# Antibody recognition of a bacterial cold shock protein

A lone tryptophan lies on a β-strand of probable cold shock protein A, the bacterial target of this study. It shares the binding site with phenylalanines on other strands and charged residues in the adjoining loops. The binder is an antibody Fv, with VH and VL each numbered sequentially.

Target sequence: MAQGIVKWFNSEKGFGFIEPEEGGADVIVHYTSIEGNGFRTLEENQRVEFDVVSGDRGLQARNVRLV

Starting design: VH: QVQLVQSGAEVKKPGSSVKVSCKASGGTFLFNVFGWVRQAPGQGLEWVGSVLPFFDETNYARKFQGRVTITADKSSNIAYMELTSLRFEDTAVYYCARDFEFDPSKPSKRSAYAMAVWGQGTTVTVSS VL: QSALTQPPSASGSPGQSVTISCTGTYNDVGNHNYVSWYQQHAGKVPKLMIFEVSKRPSGVPDRFSGSKSGNTASLTVSGLQAEDEADYYCSSYKGQELIAVFGGGTKLTVL

Structure prediction before any mutation:
């Protein structure tokens, strides 16, 4: 379980990036990986908690929630 | 500048399948939406489906559900549309189109929800 | 699938203005700004003329303008020229769902 800050999220394309607290490469977040019901979105500068998985094109977030 | 180059014309029999390719060169691919739009002779534009390559995310118009598959080859920057169980009514020009250039390393406030770049079209003729 | 409703034809004389309407549902048009307009000359590929209701891509003349009121988007072509004779399509794109919807098209004739 990692923490980071939402760098940006485009709610119409359904994805964005999280800047990890520990540094390193930004982690991509797809709207389907955001926990909750209804329209899943994030706002710039929100602090989040998430799992990091390796994808074929870099790090991806899973189980993303506000903290 | 980005160009979308589509595969050549196809003549097919009813009941067969066709797979049209759309190669994106000179521009962005992974985080772009690629749409497939067809136009039957003398008719208007009809959306078939779309793909967002990075996530392999797709959606299809209801009338094509079960007969169309849209894919993306992220290593070669080629989008594909395959239509099966062809009928005479599937005779059309099939276009691929991409939204605006998108660089995920920079914050984007622009909408990307327009078909900004179009391929030259691929004529598919279904005849017996 | 819902369609966007356009008049099948429109006409004007050189130098005049013509407005083409595009009416959809609240969810297709009214509640968002992802409405676009495409021009298609006979035998040619479509070209994006307007996006986000009223924005012009680079290279599109400012005599092409767009607006929206309620569930109706409009394309206005002012200072009409012979080369504006073409088919015009509106389109709506629905966000995260990757869905597009086109209008039936309007044939614009320059008299």
């Amino acid at each position: 379980m990692a923490q980071g800050i939402v760098k940006w999220f485009n709610s119409e394309k359904g994805f964005g990036f999280i800047e990890p607290e520990e540094g390193g490469a930004d982690v991509i977040v797809h709207y389907t990986s955001i926990e909750g019901n209804g329209f899943r979105t994030l706002e710039e500068n929100q602090r989040v908690e998430f799992d990091v998985v390796s994808g074929d094109r870099g790090l991806q977030a899973r189980n993303v929630r506000l903290v | 500048q980005v160009q979308l180059v589509q595969s050549g014309a196809e003549v097919k029999k009813p009941g067969s399948s066709v797979k049209v390719s759309c190669k994106a060169s000179g521009g962005t691919f992974l985080f772009n939406v690629f749409g497939w739009v067809r136009q039957a002779p003398g008719q208007g534009l009809e959306w078939v489906g779309s793909v967002l390559p990075f996530f392999d995310e797709t959606n299809y118009a209801r009338k094509f559900q079960g007969r169309v598959t849209i894919t993306a080859d992220k290593s070669s920057n080629i989008a594909y549309m395959e239509l099966t169980s062809l009928r005479f009514e599937d005779t059309a020009v099939y276009y691929c189109a991409r939204d605006f250039e998108f660089d995920p390393s920079k914050p984007s406030k622009r909408s990307a929800y327009a078909m900004a770049v179009w391929g030259q079209g691929t004529t598919v003729t279904v005849s017996s | 699938q819902s369609a966007l409703t356009q008049p099948p034809s429109a006409s004007g004389s050189p130098g005049q203005s013509v407005t083409i309407s595009c009416t959809g549902t609240y969810n297709d048009v009214g509640n968002h700004n992802y409405v676009s307009w495409y021009q298609q000359h006979a035998g040619k590929v479509p070209k994006l003329m307007i996006f986000e209701v009223s924005k012009r891509p680079s290279g599109v003349p400012d005599r092409f303008s767009g607006s929206k009121s309620g569930n109706t988007a409009s394309l206005t072509v002012s200072g009409l020229q012979a080369e504006d004779e073409a088919d015009y399509y509106c389109s709506s794109y629905k966000g995260q769902e990757l869905i597009a919807v086109f209008g039936g098209g309007t044939k614009l004739t320059v008299l």

All structures and outcomes described here are computed, and none has been checked by experiment.

## 1. VH L52D/F55T/E57Q/Y113E

In CDR-H2, Leu52 rests on target Phe15, Phe55 covers target Phe15, Ile28 and His30, and Glu57 hydrogen-bonds to that histidine. Tyr113 of CDR-H3 lies against target Glu12 and Lys13. Replacing all four is predicted to weaken binding greatly, and no reliable pose emerges. Polar groups probably suit the hydrophobic patch poorly, although no single edit can be blamed.

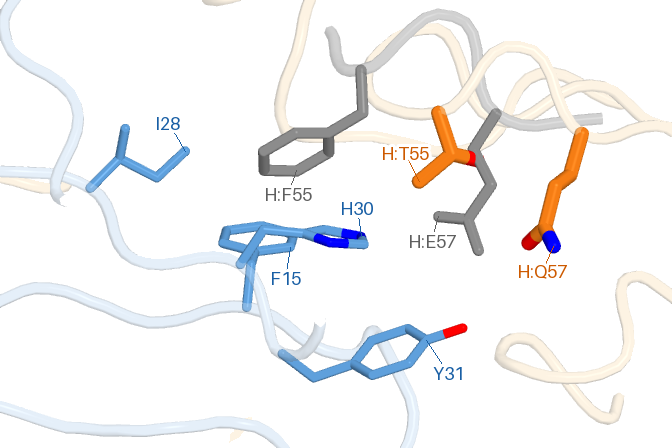
VH F55T/E57Q, with old side chains in gray, new ones in orange, and target Phe15, Ile28, His30 and Tyr31 in blue. Only one of the repeated predictions is pictured each time, with dashes for its possible hydrogen bonds; some don't hold up in repeat predictions, and the text doesn't count them.

## 2. VH F31K/N32L/P104L and VL Y34D

VH Phe31 contacts target Phe15 and Ile28 and makes a backbone hydrogen bond to Lys13, which VH Asn32 grazes. VH Pro104 meets target Phe17 and makes a backbone hydrogen bond to Trp8, while VL Tyr34 touches target Glu12. This candidate is predicted to weaken binding. Its placement is uncertain, but lost ring packing against the target's phenylalanines is a plausible cause.

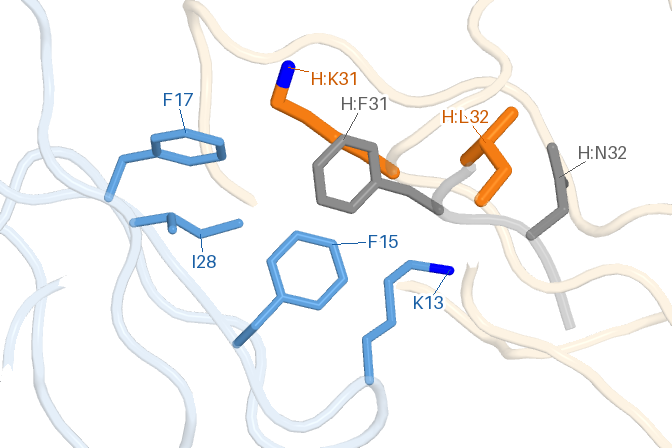
VH F31K/N32L with target Lys13, Phe15, Phe17 and Ile28.

## 3. VH L30P/F54L/F102R and VL Y34L

VH Leu30 brushes target Arg57, and VH Phe54 lies against both Arg57 and Ile28. VH Phe102 contacts target Trp8, Lys13 and Phe15, and VL Tyr34 meets target Glu12. Together the edits are predicted to weaken binding, leaving no dependable geometry. Among several possible causes, the new arginine may bring positive charge too near target Lys13.

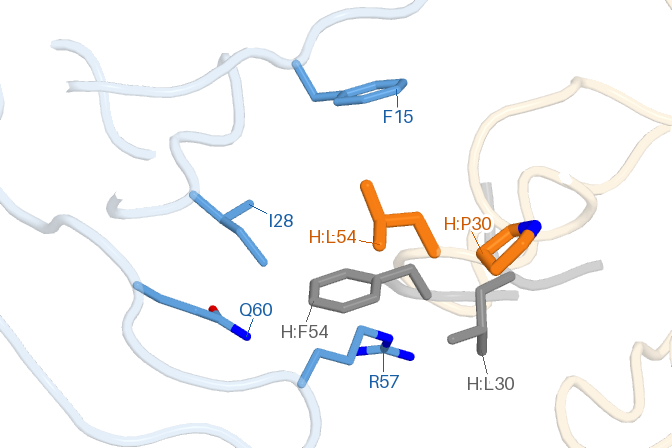
VH L30P/F54L with target Phe15, Ile28, Arg57 and Gln60.

## 4. VH L30W

Tryptophan replaces Leu30 of CDR-H1, which only just reaches target Arg57. Predicted binding is essentially unchanged, and the edit is not kept. The indole packs against Arg57, which also gains a backbone hydrogen bond with VH Phe54 and a salt bridge with VH Asp56. Why these additions bring no benefit is unclear.

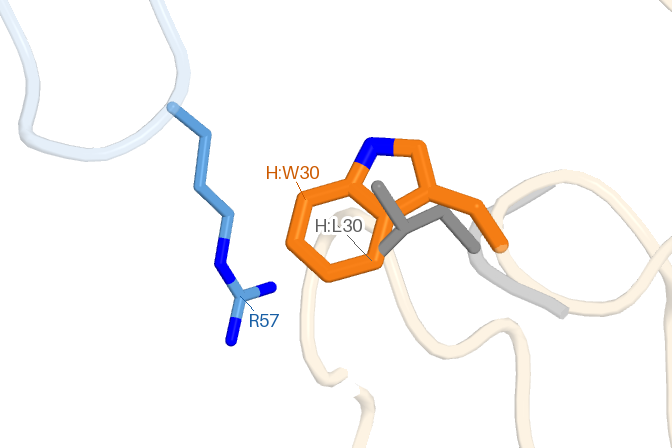
VH L30W beside target Arg57.

## 5. VH S111Y

Ser111 of CDR-H3 has no persistent contact with the target. Tyrosine here leaves predicted binding about the same, so serine stays. The new residue merely skims target Asn10 and Glu12, probably too lightly to matter.

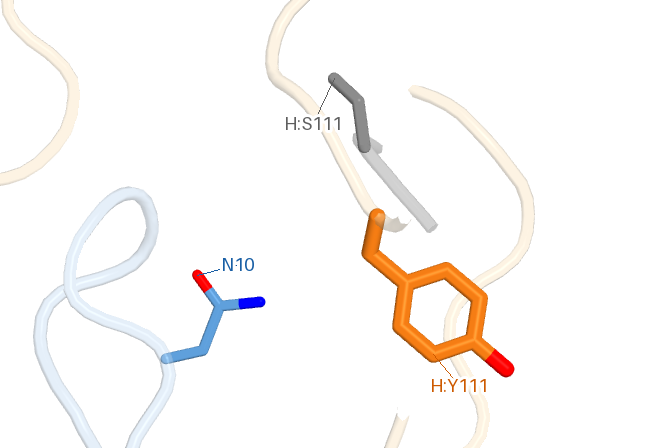
VH S111Y beside target Asn10.

## 6. VH L30V/F31A/F54L and VL G95H

VH Phe31 engages target Lys13, Phe15 and Ile28, and VH Phe54 engages target Ile28 and Arg57. VH Leu30 and VL Gly95 make glancing contact with target Arg57 and Glu12, respectively. The combination is predicted to weaken binding. No trustworthy pose results, though shrinking both phenylalanines plausibly leaves Ile28 poorly covered.

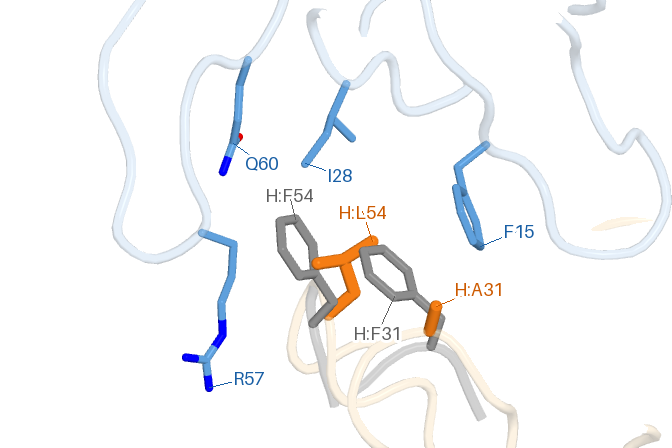
VH F31A/F54L with target Phe15, Ile28, Arg57 and Gln60.

## 7. VH F54W

This edit enlarges the CDR-H2 ring that lies against target Ile28 and Arg57. It makes no appreciable difference to predicted binding and is set aside. Tryptophan keeps the same partners, suggesting that the site has room for a larger aromatic group but gains little from it.

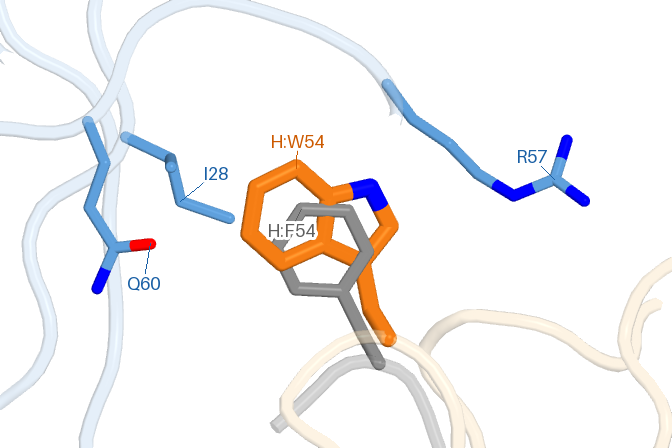
VH F54W with target Ile28, Arg57 and Gln60.

## 8. VH F31S

A small, polar serine replaces Phe31 of CDR-H1, which packs against target Phe15 and Ile28 and has a backbone hydrogen bond to Lys13. The edit is predicted to weaken binding. The new contacts cannot be assigned, but this isolated change suggests that the ring helps seat the antibody.

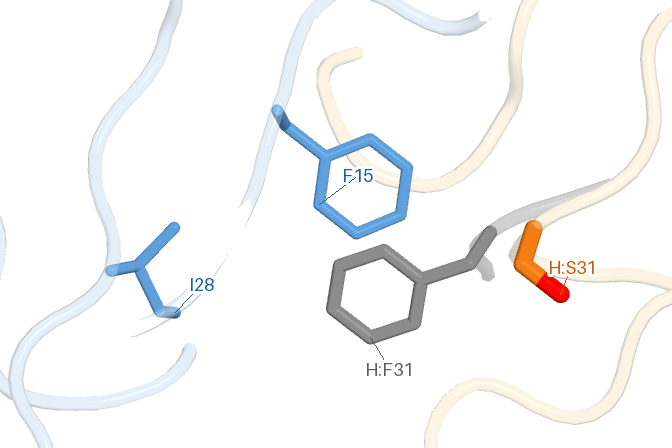
VH F31S with target Phe15 and Ile28.

## 9. VH F31D

Aspartate now replaces the same ring, next to target Lys13, Phe15 and Ile28. Weaker binding is again predicted, without a settled pose. Any attraction to the lysine apparently fails to repay the lost hydrophobic packing. The starting design remains the best design so far.

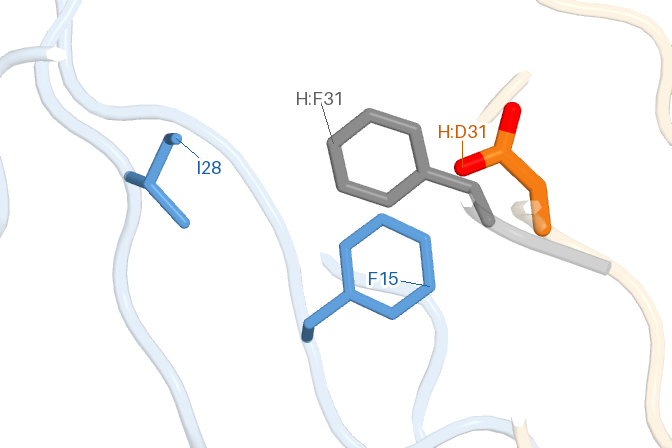
VH F31D with target Phe15 and Ile28.

## 10. VH L52F/F102V/K106S/P107S

VH Leu52 touches target Phe15. In CDR-H3, Phe102 spans target Trp8, Lys13 and Phe15, Pro107 rests on that tryptophan, and Lys106 has no regular partner. The set is predicted to strengthen binding, and this candidate becomes the best design so far.

VH Phe52 retains the Phe15 contact, and VH Val102 keeps Trp8 and Phe15 while releasing Lys13. VH Ser106 gains a backbone hydrogen bond to Trp8, which VH Ser107 scarcely reaches. Elsewhere, VH Phe31 shifts from target Phe15 to Phe17, VH Pro53 forms a backbone hydrogen bond to target Arg57, and VH Phe54 reaches target Gly58. Redistributing bulk around Phe15 may improve the fit, but the credit belongs to the set as a whole.

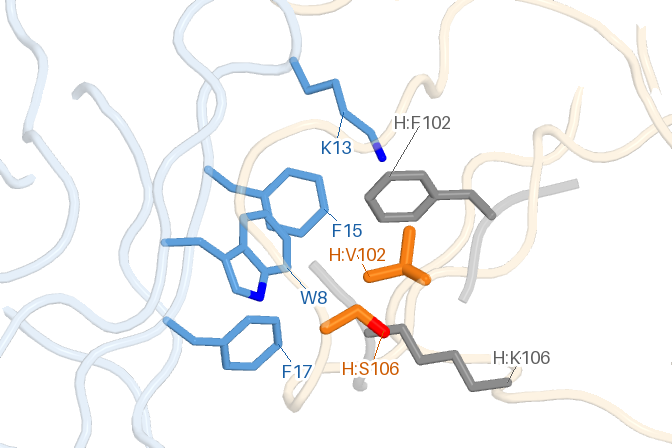
VH F102V/K106S with target Trp8, Lys13, Phe15 and Phe17.

## 11. VL G30D

Gly30 of CDR-L1 makes no lasting contact with the target. Aspartate in its place is predicted to strengthen binding, and the edit is carried forward. It has no steady target partner either, so the contacts do not explain the gain. An effect on loop shape or overall charge is conceivable.

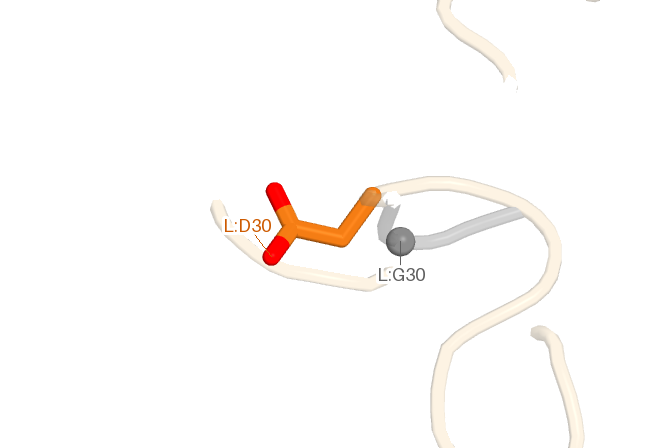
VL G30D, with no target residue close enough to be drawn.

## 12. VH F52Y/F54L/S111D/Y113L

VH Phe52 sits on target Phe15. VH Phe54 now contacts target Ile28, Arg57, Gly58 and Gln60, with a backbone hydrogen bond to the arginine. VH Ser111 grazes target Asn10 and Lys13, and VH Tyr113 leans on that lysine. These edits are predicted to weaken binding sharply and are dropped. Without a credible pose, disturbed aromatic packing in CDR-H2 is only one possible explanation.

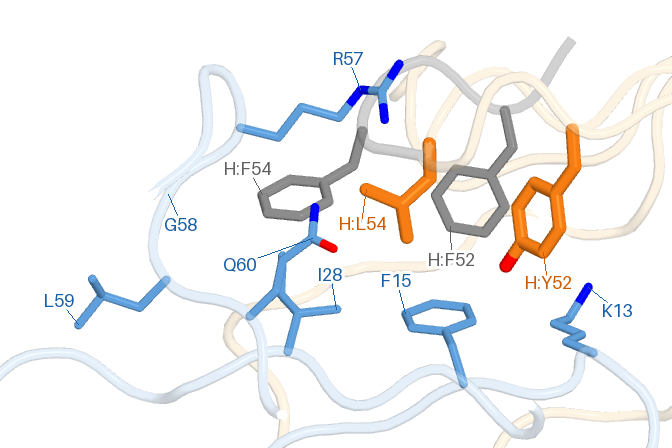
VH F52Y/F54L with target Lys13, Phe15, Ile28, Arg57, Gly58, Leu59 and Gln60.

## 13. VH S111Y

In the best design so far, VH Ser111 lightly touches target Asn10 and Lys13. Tyrosine is this time predicted to strengthen binding, and it is retained. It makes a backbone hydrogen bond to Asn10 that is absent in candidate 5, where the same edit is neutral. The intervening edits may have positioned CDR-H3 to allow this bond.

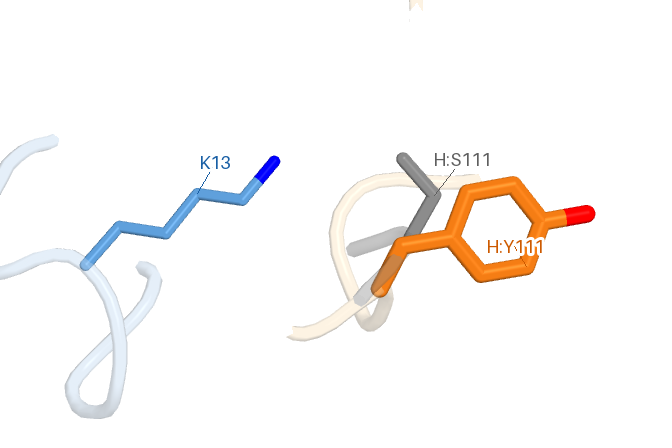
VH S111Y beside target Lys13.

## 14. VH F54L

Leucine, now as the sole edit, replaces the ring that contacts target Ile28, Arg57, Gly58 and Gln60. Binding is predicted to weaken greatly, so phenylalanine stays.

Leucine keeps Ile28 and Arg57 and reaches target Phe15, but gives up Gly58 and Gln60, while VH Phe31 loses Ile28. New contacts do not compensate: a salt bridge from VH Asp56 to Arg57, packing of VL His32 against target Phe39, and a hydrogen bond from VL Gln96 to the backbone of target Arg40. Given the earlier tolerance of tryptophan, a broad, flat ring seems necessary to span this surface.

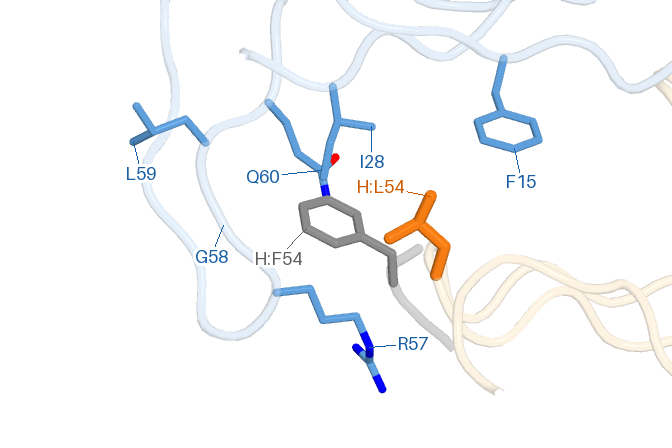
VH F54L with target Phe15, Ile28, Arg57, Gly58, Leu59 and Gln60.

## 15. VH P53D

Pro53 of CDR-H2 makes a backbone hydrogen bond to target Arg57. Aspartate is predicted to weaken binding severely and is not adopted. A salt bridge to Arg57 replaces the hydrogen bond, VH Leu30 loses its packing against that arginine, and VH Phe31 regains target Phe15. Proline probably maintains a loop shape worth more than the charge pair.

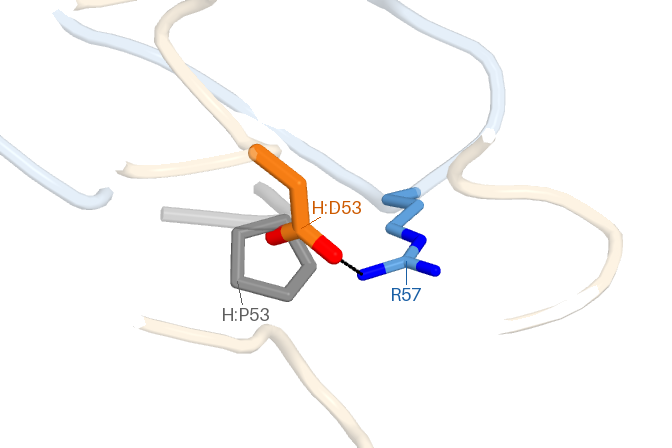
VH P53D beside target Arg57.

## What the target asks of a binder

The best design overall is candidate 13, which carries VH L52F/F102V/K106S/P107S/S111Y and VL G30D. Its interface is modelled with confidence, and it is predicted to bind far more strongly than the starting design.

Final design: VH: QVQLVQSGAEVKKPGSSVKVSCKASGGTFLFNVFGWVRQAPGQGLEWVGSVFPFFDETNYARKFQGRVTITADKSSNIAYMELTSLRFEDTAVYYCARDFEVDPSSSSKRYAYAMAVWGQGTTVTVSS VL: QSALTQPPSASGSPGQSVTISCTGTYNDVDNHNYVSWYQQHAGKVPKLMIFEVSKRPSGVPDRFSGSKSGNTASLTVSGLQAEDEADYYCSSYKGQELIAVFGGGTKLTVL

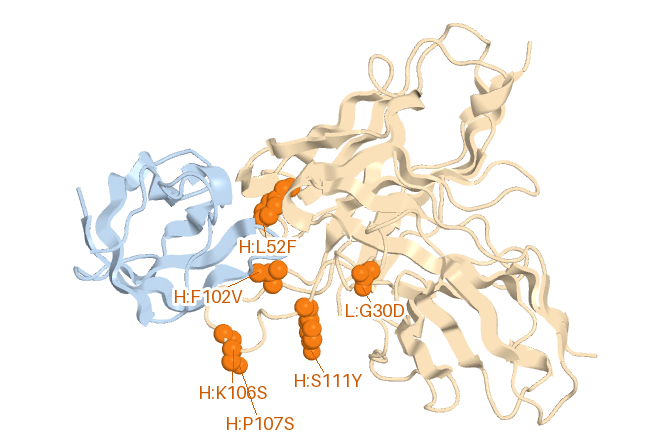
The whole final complex, with the target in pale blue, the binder in pale orange and side chains that differ from the start as orange spheres.

The predictions favor hydrophobic cover for target Trp8, Phe15, Phe17 and Ile28, supplied by VH Phe31, Phe52, Phe54, Phe55, Val102 and Pro104. Single edits argue most clearly for a large nonpolar side chain at VH 31, an aromatic ring at VH 54 and proline at VH 53. VH Phe52 and Val102 are supported only together with Ser106 and Ser107.

Polar contacts surround this core. VH Asp99 pairs with target Lys13, VH Glu57 hydrogen-bonds to target His30, and VL Gln96 bonds to the backbone of target Ser11 and Glu12. VH Pro53, with framework Ala72 and Lys74, holds the target loop bearing Arg57. In this setting, the predictions also favor tyrosine at VH 111 and aspartate at VL 30.

They disfavor small polar or acidic residues at VH 31, leucine at VH 54 and aspartate at VH 53, even where the change brings a new salt bridge.